Designing a minibinder against a DUF5329 family protein from Thermodesulfobacteriota

Target sequence: MFILIFALYLSLETIPSFADVTESQKPEVEHLLEFVESSNCLFERNGSQHDGKEAAKHIKRKYKHFRDQITTTEEFIEFSGTKSTISGKNYLIYCGNNEPIESSVWLLEELTLFRNQS

Starting binder sequence: DEELEKIYERYGITKSSSLNKKAAFVLELANYLIKKKGKSVDEAKAEIREFLDKKPEVFSNRGELMEIFDILS

Here is the predicted structure of the unmutated complex.
């Protein structure tokens, strides 16, 4: 009894703490990063505007930082593509003359489209 | 700022403290400066860099800490 509990505890502690999205969701994350990178929109972060390449690079750096906490594509969007962790300000997307849209909404809409074509 | 020093003392940061502990401290400074003092992200960054510069033996890794600040921006 005592040995079985101890072995289970040790087994849980030796499981990698390193999490990530599932194998089936990796293409979704890759698509969203490519979607951001190739976009002709401007990304506003803390009052400064960035092109798609700069935005994709930043989102990828945040993803790597939060990877242990991200287990779904929706969590990837939440932790990496939604808002500044420092300021709490939402990222905004400016496409042409349209009203700005929150980055989270923009990415979730693209995720829905991607999933429907699968 | 006297409150920055109080936060520093509460965290118990030493030279040997982990990068994660020092990063948590930097985030707490940012939270105070932005949310309590109304500073911009750029102003908070400059003040935090100045604070770390005044304690170089404790924060020899301040370049990494400021990179983490930028990543989380």
């Amino acid at each position: 009894m005592f040995i079985l509990i101890f072995a289970l505890y040790l087994s849980l502690e030796t499981i990698p703490s390193f999490a990530d999205v599932t194998e089936s969701q990796k293409p979704e994350v890759e698509h969203l990063l490519e979607f951001v990178e190739s976009s002709n929109c401007l990304f506003e972060r803390n009052g400064s505007q960035h092109d798609g390449k700069e935005a994709a690079k930043h989102i990828k750096r945040k993803y790597k930082h939060f990877r242990d906490q991200i287990t779904t594509t929706e969590e990837f969007i939440e932790f990496s593509g939604t808002k500044s962790t420092i300021s709490g300000k939402n990222y905004l997307i400016y496409c042409g003359n349209n009203e700005p849209i929150e980055s989270s909404v923009w990415l979730l809409e693209e995720l829905t489209l991607f999933r429907n074509q699968s | 700022d006297e409150e920055l020093e109080k936060i520093y003392e509460r965290y118990g940061i030493t030279k040997s403290s982990s990068l994660n502990k020092k990063a948590a401290f930097v985030l707490e400074l940012a939270n105070y400066l932005i949310k309590k003092k109304g500073k911009s992200v750029d102003e908070a960054k400059a003040e935090i860099r100045e604070f770390l510069d005044k304690k170089p033996e404790v924060f020899s890794n301040r370049g990494e800490l400021m990179e983490i600040f930028d990543i989380l921006s």

All structures and outcomes here come from computation, and none has been confirmed by experiment.

Trial 1. What do F69Y and I71K, both in helix 4, do to the starting binder? Prediction: Computed binding goes down. Binder I71 lay against target R61, K62 and H65, with a backbone hydrogen bond to H58, whereas lysine keeps only R61. A positive charge plausibly suits this basic patch poorly, though Y69, which touches target I86 as F69 did, may also contribute. The starting binder remains the current lead.

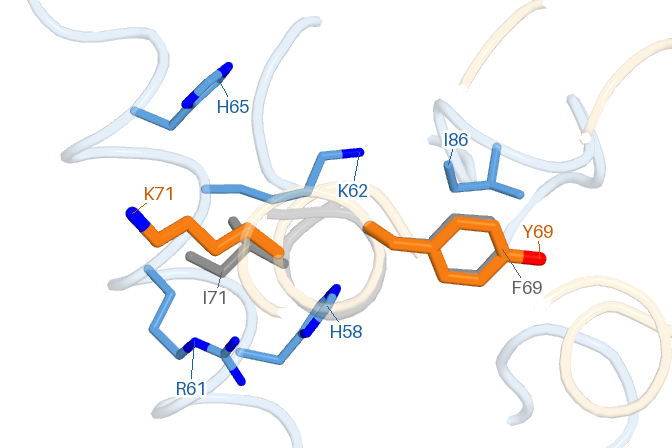
I71K and F69Y near target H58, R61, K62, H65 and I86, with old side chains gray, new ones orange and target residues blue. The close-ups each come from a single predicted structure, whose polar contacts are dashed; the text goes by what most predictions agree on, which may be fewer bonds.

Trial 2. How does the binder fare with L72F and S73G at its C-terminus? Prediction: The pair is strongly disfavored by the calculation, and no reliable bound structure emerges. Binder L72 sat among target H65, F66, T85 and I86, bonding backbone to backbone with the last two, while S73's backbone bonded to target S84 and Y91. A bulkier ring or a floppier terminus could unsettle this anchor. Neither edit is kept.

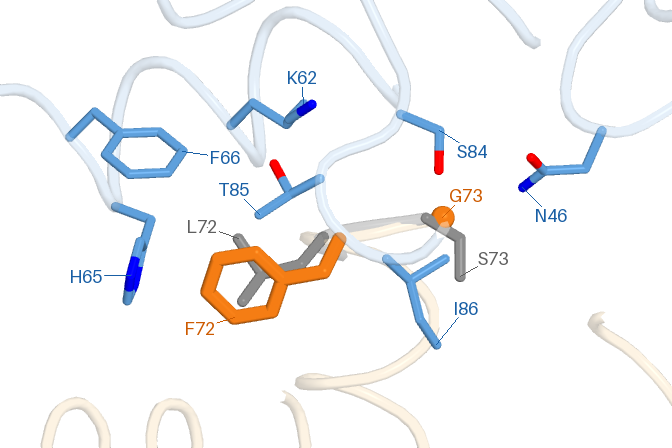
L72F and S73G near target H65, F66, S84, T85 and I86.

Trial 3. What follows from V41L in helix 3 and I71S in helix 4? Prediction: Predicted affinity is much lower. Binder residue 41 keeps target N46 but loses I86, which binder L27 now touches. S71 hydrogen-bonds to target R61 but gives up isoleucine's contacts with H58, K62 and H65. The new polar bond probably cannot repay the lost nonpolar contact, and the current lead stands.

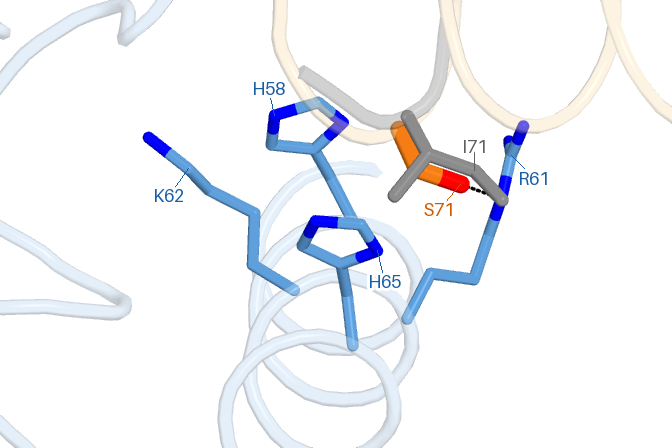
I71S near target H58, R61, K62 and H65.

Trial 4. What is the effect of N20K in helix 2 and E47A in helix 3? Prediction: Computed binding goes up. Binder N20 had no lasting contact, but lysine is long enough to hydrogen-bond to the backbone of target H65 and form a salt bridge with D68. Binder L27 also gains target T85, and binder D70 bonds to H58 and R61, while F69 and I71 lose some contact. Residue 47 stays off the interface, making K20 the likelier cause, though it is not tested alone. Both edits enter the current lead.

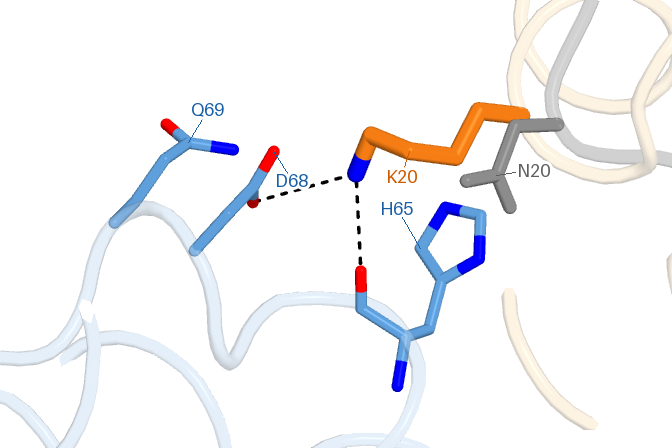
N20K near target H65, D68 and Q69, with the old binder laid onto the new pose.

Trial 5. How do T14D in a loop, A23L and I34M in helix 2, and terminal S73V affect the binder? Prediction: The variant is predicted to bind much worse. Binder M34 reaches target I86 and S87, V73 adds a backbone bond to target N46, and D14 contacts nothing steadily. However, residue 23 loses its faint touch on target H65, binder K20 loses H65 and D68, and binder L27 leaves T85. Helix 2 may have shifted, and all four edits are dropped.

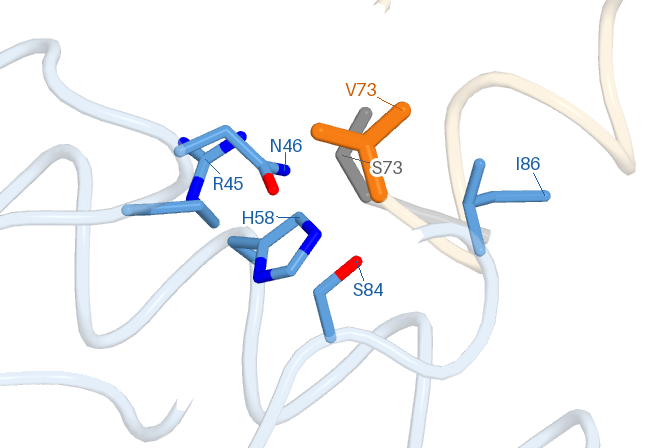
S73V near target R45, N46, H58, S84 and I86.

Trial 6. What comes of the binder loop edits K39Y and N61T? Prediction: Computed binding is about the same. Neither position holds a steady contact with the target before or after, so the new chemistry has little to act on. The current lead is unchanged.

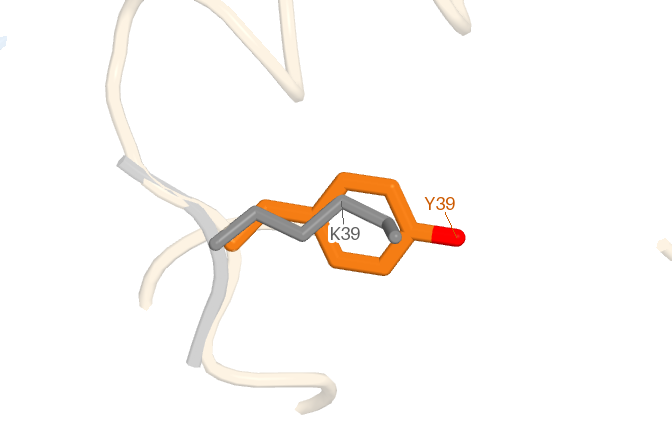
K39Y, with no target residue close enough to be drawn.

Trial 7. What happens with L19M and K20D in helix 2, I71D in helix 4 and terminal S73E? Prediction: Predicted affinity is lower. Binder D20 loses lysine's bonds to target H65 and D68, as expected of a short acid facing another acid, and residue 19 no longer grazes H65. D71 gains a salt bridge with target R61 but leaves H65, while E73 adds a backbone bond to target N46. These gains apparently fall short of the losses, and the set is discarded.

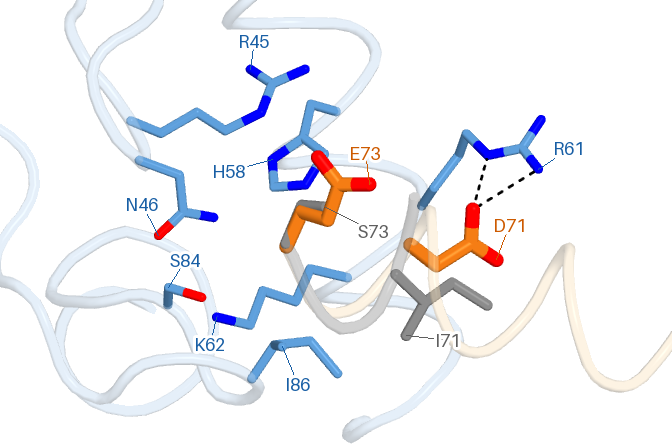
S73E and I71D near target N46, H58, R61, K62 and S84.

Trial 8. How does the binder respond to I13L in a loop, N31H in helix 2, R62K in helix 4 and terminal S73D? Prediction: The set is favored by the calculation. Binder N31 only brushed target I86, whereas histidine hydrogen-bonds to the backbone of T85 and I86. D73 bonds to target N46, and its backbone keeps Y91 while exchanging S84 for K62. Binder residues 13 and 62 make no steady contact, so H31 and D73 are the likely contributors, in unknown shares. All four edits join the current lead.

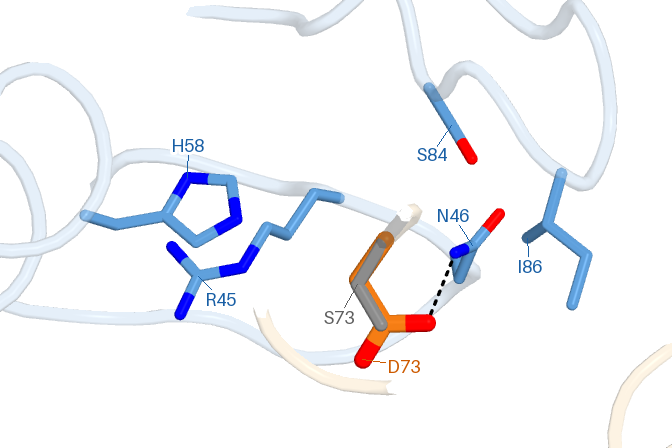
S73D near target R45, N46, H58, S84 and I86.

Trial 9. What do V41Q in helix 3 and L72M in helix 4 bring? Prediction: Computed binding goes down. Binder Q41 keeps target I86 but trades S87 for N46. M72 preserves leucine's backbone bonds and adds contact with target H65 and F66, while binder I71 loses its bond to K62. The contacts do not clearly explain the decline, though a polar amide may be a poorer partner for I86. The current lead stays.

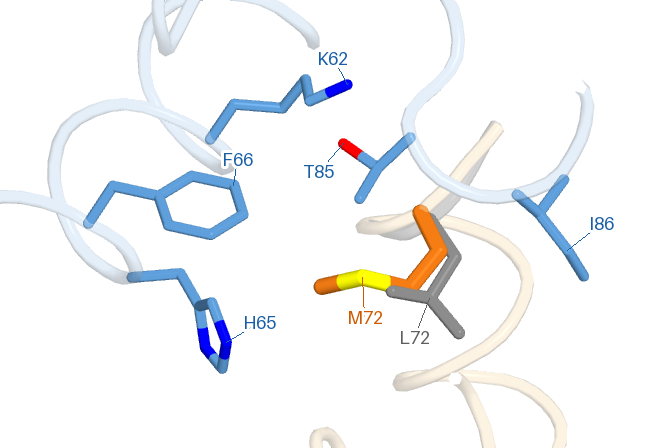
L72M near target K62, H65, F66, T85 and I86.

Trial 10. What results from A30V in helix 2 and E67D in helix 4? Prediction: The variant is predicted to bind worse. Binder residue 30 touches target I86 as either alanine or valine, and residue 67 has no steady partner. Binder L72 gains I86, while V41 loses target S87. These small shifts leave the cause unclear, although branched valine could crowd the space around I86. Both edits are set aside.

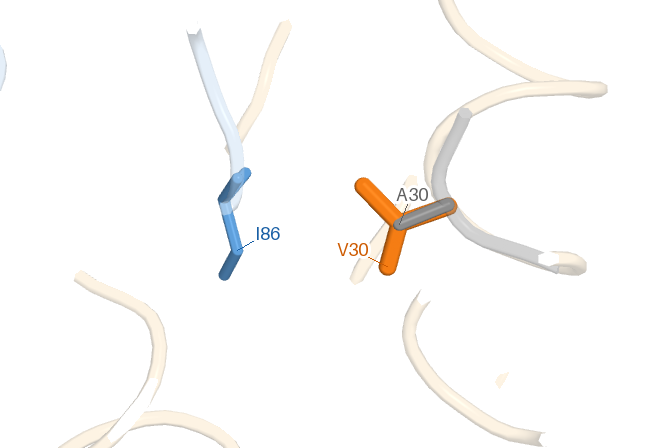
A30V beside target I86.

Trial 11. How does the binder do with A23L in helix 2 and E67A in helix 4? Prediction: Predicted affinity is far lower. Binder residue 23 still only skims target H65, and residue 67 remains out of contact. Despite some gains elsewhere, binder K20 loses target H65 and D68, and L27 loses T85. The same losses accompanied A23L in trial 5, suggesting that leucine displaces this part of helix 2. Neither edit is carried forward.

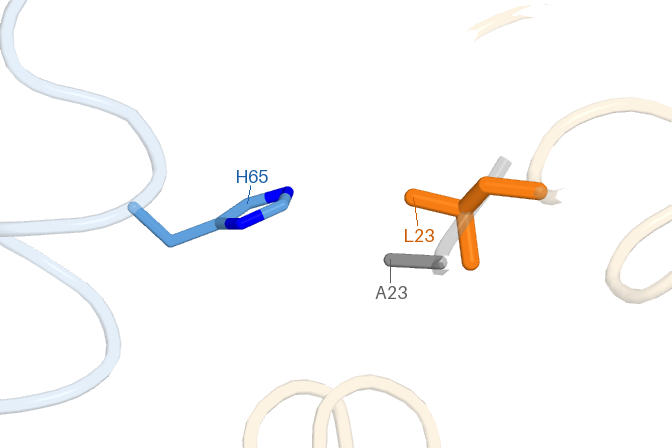
A23L beside target H65.

Trial 12. What is the outcome of A23L and L27M in helix 2, V41W in helix 3 and L72I in helix 4? Prediction: Computed binding goes down sharply, and the binder cannot be placed with confidence. The edits alter binder L27 and L72, both against target T85, and V41, against I86 and S87. Added bulk at positions 23 and 41 is a possible cause, but no single edit can be blamed. The current lead is retained.

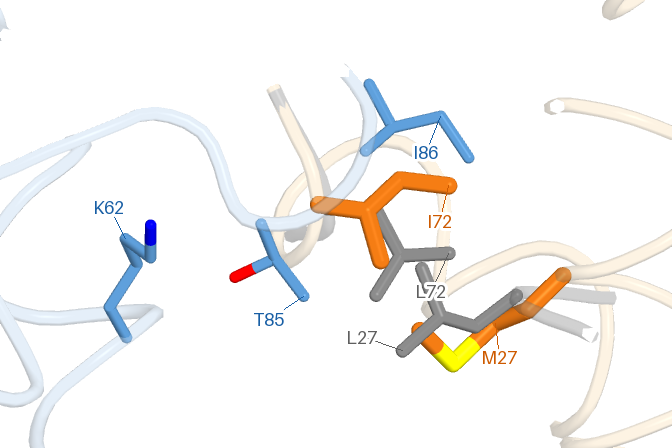
L72I and L27M near target K62, T85 and I86.

Trial 13. What do K20Q and L27M in helix 2 do alongside I71E and L72I in helix 4? Prediction: The combination is heavily disfavored by the calculation. Neutral Q20 loses the bonds to target H65 and D68, and E71 only grazes the basic patch where isoleucine sat. Binder M27 and I72 touch more of the target, and D73 gains a salt bridge with target R45, but H31 loses its bond to T85. The losses seem to dominate, and no edit is kept.

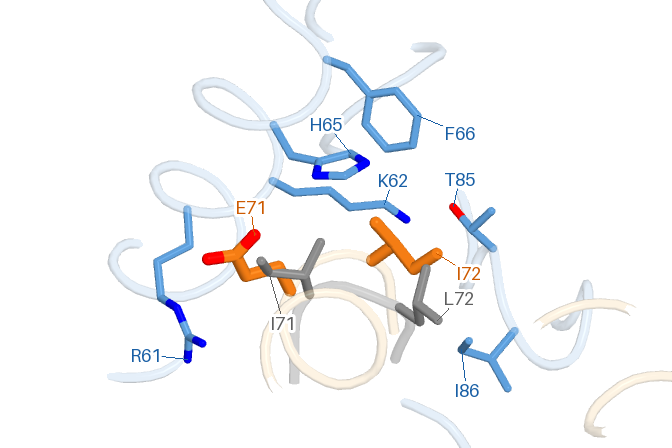
L72I and I71E near target R61, K62, H65, F66, T85 and I86.

Trial 14. What happens when helix 4 takes D70Y and I71V? Prediction: Predicted affinity is higher. Binder Y70 gives up aspartate's salt bridge with target R61, but lies against H58 and R61, hydrogen-bonds to E54 and keeps the backbone bond to H58. Binder E67 now pairs with R61. V71 retains target K62 and H65 and adds R61, and binder D73 settles against R45. An aromatic ring plausibly suits the flat faces of histidine and arginine, though valine may share the credit. Both edits pass into the current lead.

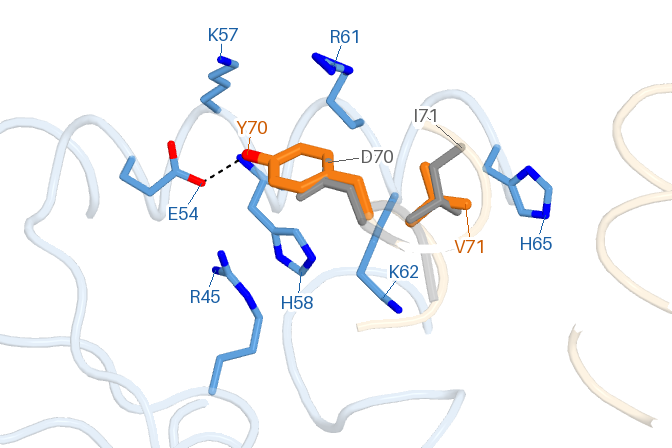
D70Y and I71V near target E54, H58, R61, K62 and H65.

Trial 15. How do V71L in helix 4 and terminal D73I play out? Prediction: The variant is predicted to bind far worse, with no dependable model of the complex. Isoleucine's side chain cannot hydrogen-bond to target N46, and it removes an acid from beside R45. Leucine branches differently from valine and isoleucine and may fit less well against target R61 and H65. Either could be responsible, and both are dropped.

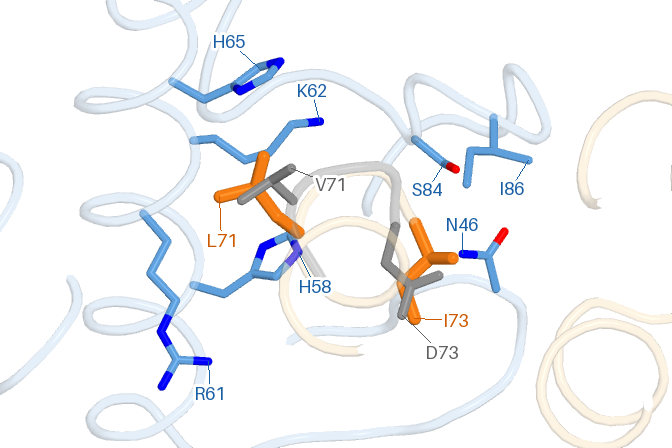
D73I and V71L near target N46, H58, R61, K62 and H65.

Trial 16. What is the effect of L27M in helix 2 with E67Q in helix 4? Prediction: Computed binding goes down. Binder M27 touches target T85 just as leucine did, while neutral Q67 loses the salt bridge with target R61 and hardly reaches it. The missing charge is the visible explanation, though methionine may also carry a cost. The current lead holds.

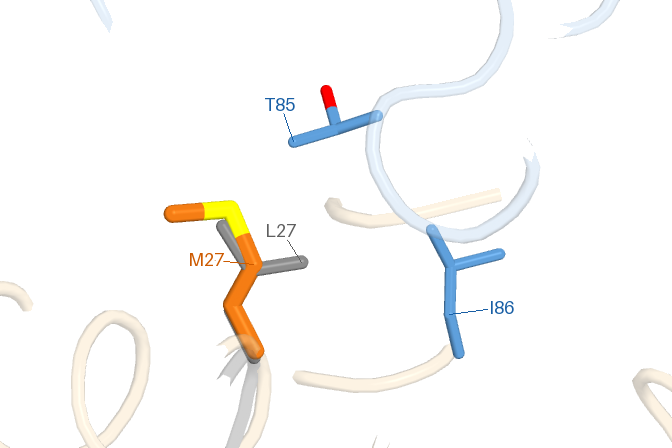
L27M near target T85 and I86.

Trial 17. What comes of Y70W in helix 4 and terminal D73H? Prediction: Predicted affinity is much lower. Binder W70 still covers target H58 and R61 but lacks tyrosine's hydroxyl and loses the bond to E54. H73 bonds to target N46 and S84 while losing R45, K62 and Y91. Ring contact alone is apparently not enough to offset these losses, and neither edit is adopted.

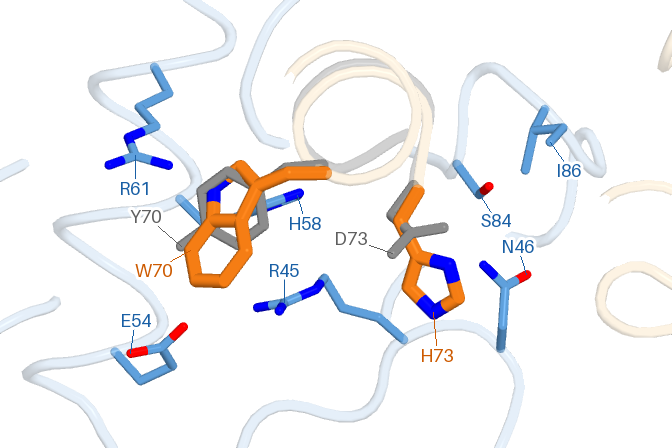
D73H and Y70W near target R45, N46, E54, H58 and R61.

Trial 18. How does the binder fare with I34V in helix 2, E67D and V71S in helix 4, and terminal D73N? Prediction: The set is disfavored by the calculation. The shorter binder V34 scarcely reaches target I86, and S71 keeps H65 but loses R61 and K62. N73 touches target H58 but drops the bond to N46, while D67 preserves the salt bridge with R61. Several small losses probably add up, and the current lead remains.

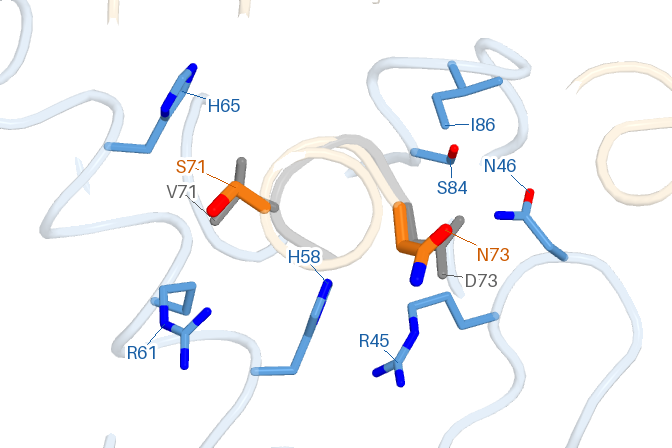
D73N and V71S near target R45, N46, H58, R61 and H65.

The best design is that of trial 14, carrying I13L, N20K, N31H, E47A, R62K, D70Y, I71V and S73D. It is predicted to bind far better than the starting binder, with a confidently modelled interface.

Final binder sequence: DEELEKIYERYGLTKSSSLKKKAAFVLELAHYLIKKKGKSVDEAKAAIREFLDKKPEVFSNKGELMEIFYVLD

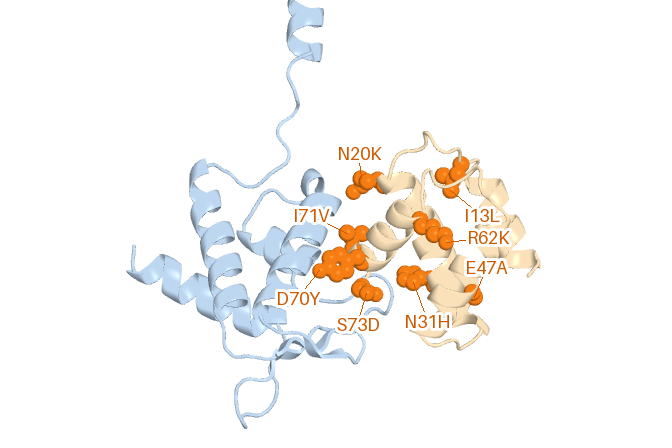
The whole final complex, with the target pale blue, the binder pale orange and side chains that differ from the start as orange spheres.

The predictions favor a binder that surrounds the target's S84–S87 loop while lying along the helix bearing H58, R61 and H65. At the loop, binder L27, A30, I34, V41 and K45 supply close contact, and H31 and L72 hydrogen-bond to the target backbone. Along the helix, the favored residues are lysine at binder position 20 for target D68, glutamate at 67 for R61, tyrosine at 70 for E54, H58 and R61, and a beta-branched nonpolar residue at 71. Aspartate at 73 suits the target's R45 and N46.

The calculations disfavor designs with leucine at binder position 23, larger residues at 30 or 41, polar or charged residues at 71, or replacements for K20, L72 or D73. Because every trial combines edits, these preferences for individual positions remain inferences.